# Shaping a minibinder against a hemerythrin domain protein

The target is a hemerythrin domain-containing protein from Hyphomicrobiales.

Target sequence: MAVPPALPEAAAALADDPAALARHLVEHYHAPIRALFPELLALAERVETHHGDLPECPLGLSLVVGDLFNEVIEQFDRTEQVILPLVVAGQRAAAREPARALADAQAGVTARFAALGQLTGGFVPPAFACRTWRGLYEGLDRLSRDWNDQQRIGLALVSGIA

Starting minibinder: GIKKAFEKHAKKIVKKFEKNDDPDVAEVFIEFFKKRFEVYIKNIRRLAEEDGELTPEEQYELEAEVKKVYDKVLKKLEEALAELKRRKRRR

Here is the predicted structure of the unmutated complex.
Amino acid sequence: MAVPPALPEAAAALADDPAALARHLVEHYHAPIRALFPELLALAERVETHHGDLPECPLGLSLVVGDLFNEVIEQFDRTEQVILPLVVAGQRAAAREPARALADAQAGVTARFAALGQLTGGFVPPAFACRTWRGLYEGLDRLSRDWNDQQRIGLALVSGIA
Amino acid sequence: GIKKAFEKHAKKIVKKFEKNDDPDVAEVFIEFFKKRFEVYIKNIRRLAEEDGELTPEEQYELEAEVKKVYDKVLKKLEEALAELKRRKRRR
């Protein structure tokens, strides 16, 4: 039976081992995303400071990214501290209610990434953009894709799809 | 100047809002517009208070002008969001 395309290949290979999949989620998604956010926030602030007089400059973006960072950290904390321990202990039924509450918050984050995509023209900087501006948009684009992947892995852990 | 730049950015956000049919995304556009206004006000204050490029009178006048544009556009966007939500509820 083919593995559903909803999971990244490395995660799909771990589907039968909840503890290994949970470690994979934390190590390969949550930790790098946590590390990337402060870097992108700093880049957004620099772009706004240096290019704030240009009509192409996304003034306000750093504040939106900051709010997004705070929300993502809170969701990762709840996943790691509440949901994953229950799943790994074989107590998926106990994880159901916390996971349902988290799913609503996750939809909000997904909408924020979609809005960022529209506000940045699909994360395409202007032709004259400096390295900082290009790095910001490349990082936001990667962050958006990794968010979607980590969300699917988290859902698979809670639902028990193997 | 600053007012004209703010008006130009406000028009761009309105245009994107008008092309969007997802209320959750529309709410983020409004949030972005509010945050953009905050940045413009902070920049005006910096020019007056830290850089000395604006007198207190010039600062107050410019803030008031930007706020007039902000209030008008924000009301328009919030009304459009309410209409979008009403349309989506019929599903």

All structures and binding effects here are computed estimates that only experiments could confirm.

## Along the binder's second helix

The binder with V28A is predicted to be a much stronger hit than the starting design. Val28, on binder helix 2, lies against the target's Arg112 and Ala115, while alanine touches only Arg112. Elsewhere, binder Lys12 gains packing and a backbone hydrogen bond with target Leu119, and binder Phe32 trades target Gly60 for Arg112. The smaller side chain may let the binder settle better against the target helix. This variant becomes the baseline, the best design so far, on which the next substitution is made.

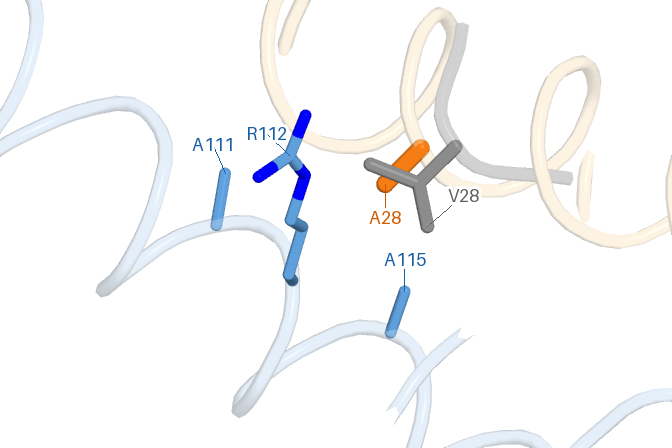
V28A near target Ala111, Arg112 and Ala115, with the old side chain in gray, the new one in orange and target residues in blue. These views use one predicted model apiece and draw its polar contacts as dashes; the text follows the consensus of the predictions, so the two can differ.

K35M is predicted to be highly unfavorable for binding. Lys35, further along helix 2, rests against the target's Leu63, Val64 and Asp67 and forms a salt bridge with the aspartate. With methionine, the model finds no reliable placement for the binder. Methionine offers a similarly long, flexible chain without the charge, so the missing salt bridge is the likely cause. Lys35 stays.

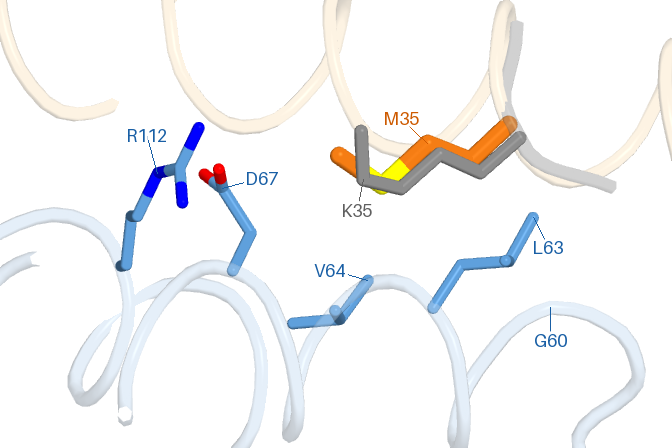
K35M with target Gly60, Leu63, Val64, Asp67 and Arg112.

The binder with N43Y underperforms the baseline in the prediction. Asn43 on helix 2 only grazes the target's Leu59, whereas tyrosine reaches Gly52 in a target loop. Binder Lys8 also picks up target Pro55, and binder Val39 picks up Gly60. These added contacts do not explain the decline, and the tyrosine is dropped.

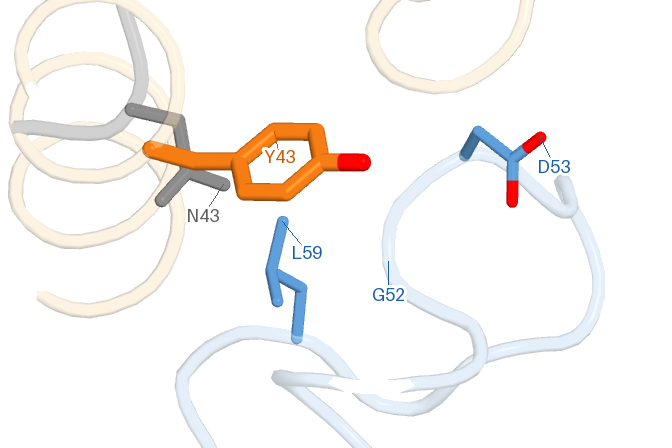
N43Y with target Gly52, Asp53 and Leu59.

V39P likely disfavors complex formation, and strongly. Val39 on helix 2 nestles against the target's Leu59 and Leu63, but the proline variant has no dependable bound structure. Proline lacks the amide hydrogen that helices use for backbone hydrogen bonding, and at this spot it may distort the binding face. The baseline stands.

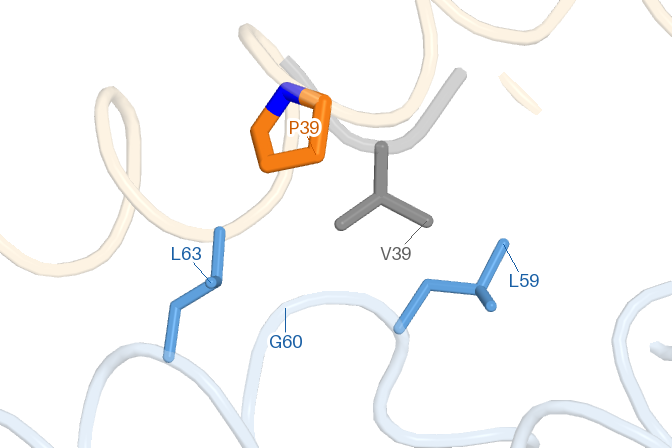
V39P laid onto the baseline's pose, with target Leu59, Gly60 and Leu63.

With E31R, predicted binding deteriorates sharply versus the baseline. Glu31 on helix 2 forms a salt bridge with the target's Arg112. Arginine removes that pairing and would set one positive charge against another, which plausibly explains why no convincing complex emerges. Glu31 is kept.

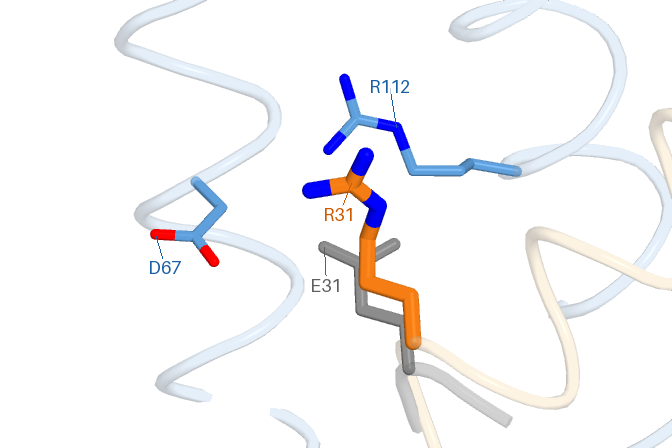
E31R with target Asp67 and Arg112.

## Facing the target helix from Arg112 to Leu119

After K16R, the binder is expected to hold the target more loosely than the baseline does. Lys16, on binder helix 1, donates a hydrogen bond to the backbone of target Gln118. Arginine leans on Leu119 instead, and binder Lys12 loses its packing against that leucine. A bulky charged group may fit poorly at this partly hydrophobic edge, and the substitution is set aside.

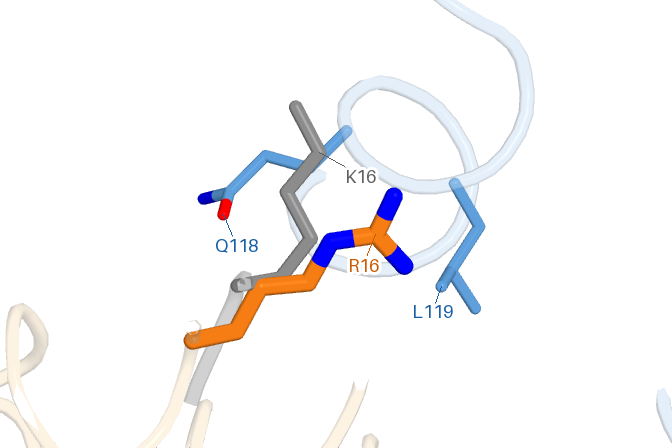
K16R with target Gln118 and Leu119.

The binder with F32A is a far weaker predicted hit than the baseline. Phe32, on helix 2, sits at the heart of the interface among the target's Val64, Arg112, Ala115, Leu116 and Leu119. The alanine variant cannot be placed with confidence, probably because a methyl group leaves this largely hydrophobic patch unfilled. The phenylalanine remains.

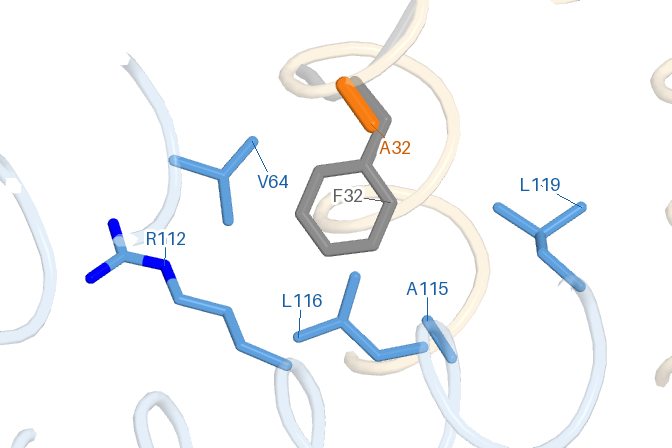
F32A laid onto the baseline's pose, with target Val64, Arg112, Ala115, Leu116 and Leu119.

E31Q is computed to be unfavorable for binding. Glutamine has nearly the shape of glutamate, yet it makes no lasting target contact in place of the salt bridge to Arg112. Binder Phe32 also slips off Arg112 and Ala115, and binder Lys12 stops packing on Leu119. The negative charge seems to help seat the surrounding residues, and the baseline keeps it.

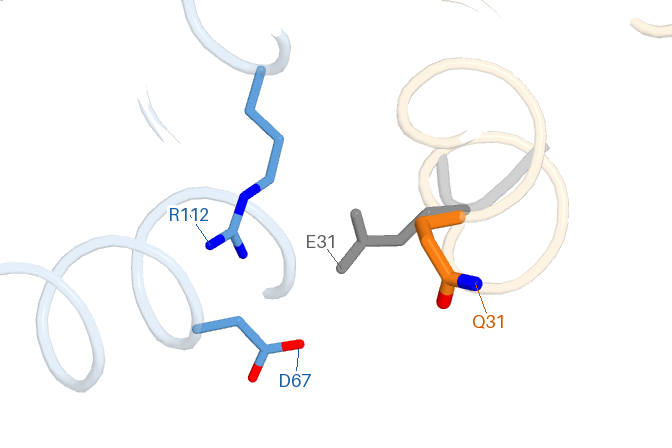
E31Q with target Asp67 and Arg112.

## The Leu59 loop and the charged flank

The binder with R36P roughly matches the baseline in predicted binding. Arg36 on helix 2 hydrogen-bonds to the backbone of target Cys57 and lies against Leu59. Proline gives up that bond but touches both Leu59 and Gly60, while binder Lys16 loses its bond to target Gln118. Close packing on the loop may offset the losses, so proline is not equally disruptive everywhere on this helix. With no clear gain, Arg36 stays.

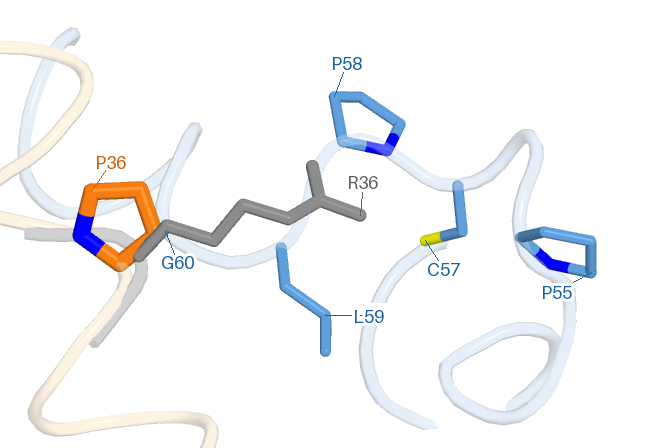
R36P with target Pro55, Cys57, Pro58, Leu59 and Gly60.

V39A likely favors complex formation. Alanine keeps valine's contact with target Leu59 and gives up Leu63, and binder Lys16 again loses its hydrogen bond to Gln118. The contacts alone do not account for the improvement. One possibility is that alanine, which suits a helix better than branched valine and much better than proline, steadies helix 2. The baseline is now V28A+V39A.

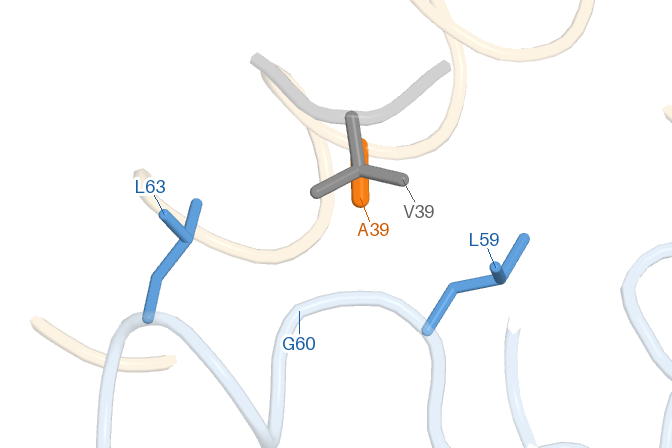
V39A with target Leu59, Gly60 and Leu63.

With E31V, modelled binding deteriorates versus the new baseline. Glu31 pairs with target Arg112 but also lies near the like-charged Asp67. Valine removes both attraction and repulsion and finds no steady partner, while binder Lys35 loses its packing against Asp67. As glutamine and arginine also fall short here, the salt bridge appears to be worth the nearby repulsion. Glu31 is retained.

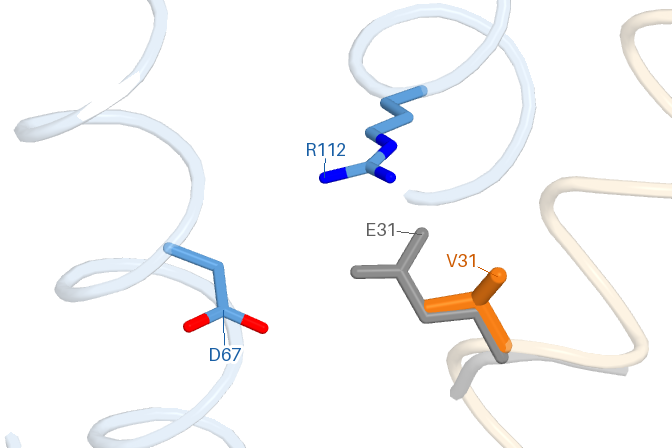
E31V with target Asp67 and Arg112.

After R36H, the binder is predicted to grip the target more loosely than the baseline does. In this baseline, Arg36 hydrogen-bonds to the backbones of target Cys57 and Leu59 and rests on Pro58. The shorter histidine keeps only the Leu59 bond.

Helix 1 contacts shift too: binder Lys8 and His9 replace Ala5 against target Pro55, and His9 bonds to the Cys57 backbone. Binder Glu31 is no longer close to Asp67, and Phe32 loses Arg112. Histidine may fall short because it offers neither arginine's reach nor proline's packing on the loop. It is not carried forward.

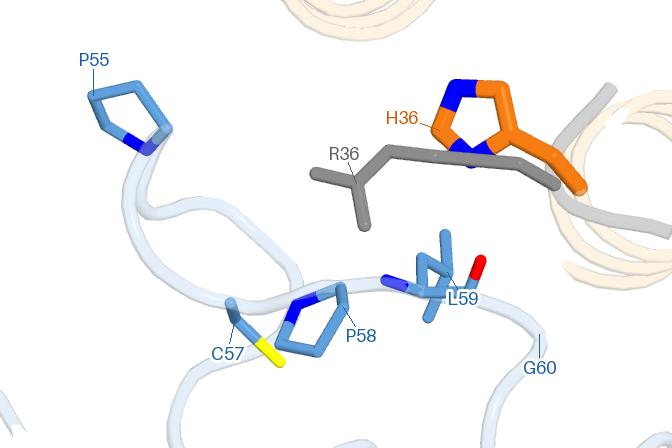
R36H with target Pro55, Cys57, Pro58, Leu59 and Gly60.

## Helix 1, helix 3 and the center of the interface

The binder with K16L is predicted to be a stronger hit than the baseline. By now Lys16 on helix 1 merely brushes the target's Gln118 and Leu119, whereas leucine packs against both. Together with the arginine result, this suggests that the spot suits a compact hydrophobic side chain better than a long charged one. The baseline becomes K16L+V28A+V39A.

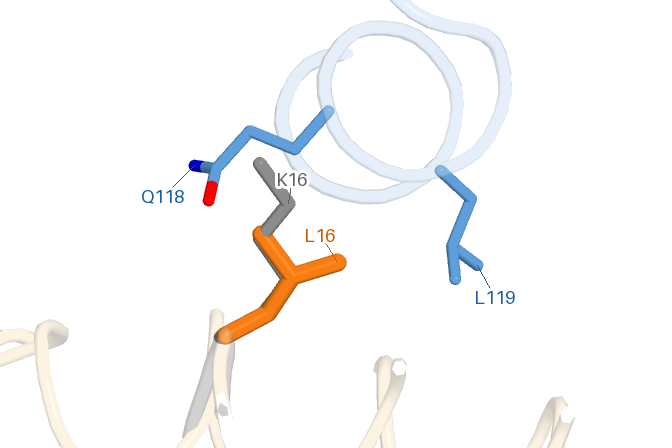
K16L with target Gln118 and Leu119.

A64R is computed to be about neutral for binding. Binder position 64 lies on helix 3, and neither alanine nor arginine makes a persistent target contact there, which fits the lack of a clear effect. The baseline is unchanged.

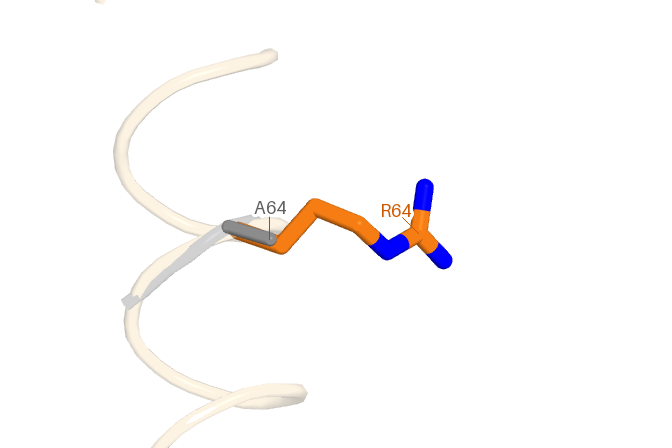
A64R, with no target residue close enough to be drawn.

The binder with F32Q underperforms the baseline by a wide predicted margin. Phe32 still covers the target's Val64, Arg112, Ala115, Leu116 and Leu119, and replacing it with glutamine leaves no trustworthy binding arrangement. Glutamine is larger than alanine, but its polar amide is probably a poor substitute for a broad nonpolar ring. Phe32 is kept.

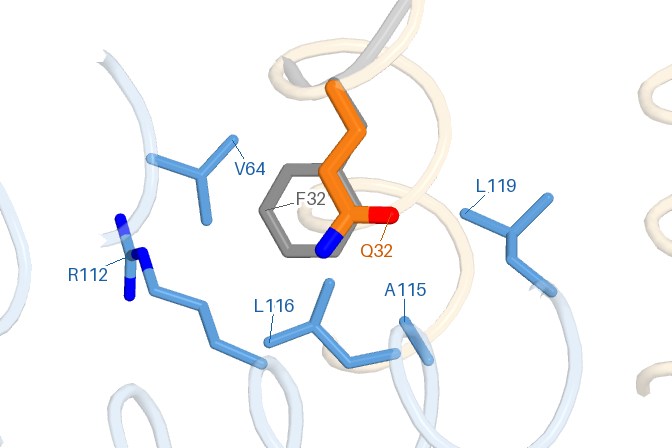
F32Q laid onto the baseline's pose, with target Val64, Arg112, Ala115, Leu116 and Leu119.

## The whole interface

The best design overall is K16L+V28A+V39A. It is predicted to bind far better than the starting design, and its interface is modelled with confidence.

Final minibinder: GIKKAFEKHAKKIVKLFEKNDDPDVAEAFIEFFKKRFEAYIKNIRRLAEEDGELTPEEQYELEAEVKKVYDKVLKKLEEALAELKRRKRRR

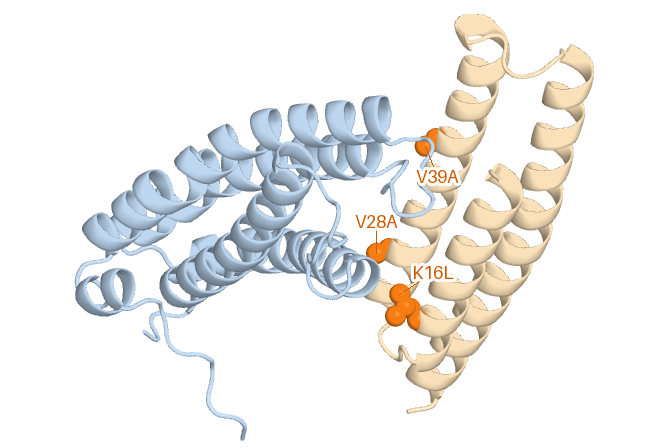
The final complex, with the target in pale blue, the binder in pale orange and side chains that differ from the start as orange spheres.

The predictions favor a large hydrophobic side chain at binder position 32, with a complementary charge on either side: Glu31 for target Arg112, and Lys35 for target Asp67. Around this center, they prefer small alanines at binder positions 28 and 39, facing target Arg112 and Leu59, and leucine at 16 against target Gln118 and Leu119.

Along the target loop, binder Arg36 supplies a backbone hydrogen bond, though proline did about as well when tried. Binder Asn43 bonds to the backbone of target Gly52 in the final model. Binder Val25, Phe29 and Tyr40 add packing, but were never varied.

The predictions argue against shrinking Phe32 or making it polar, neutralizing Lys35, and removing or reversing the charge of Glu31. They also disfavor proline at binder position 39, histidine at 36, arginine at 16 and tyrosine at 43, even where the new residue brings fresh contacts.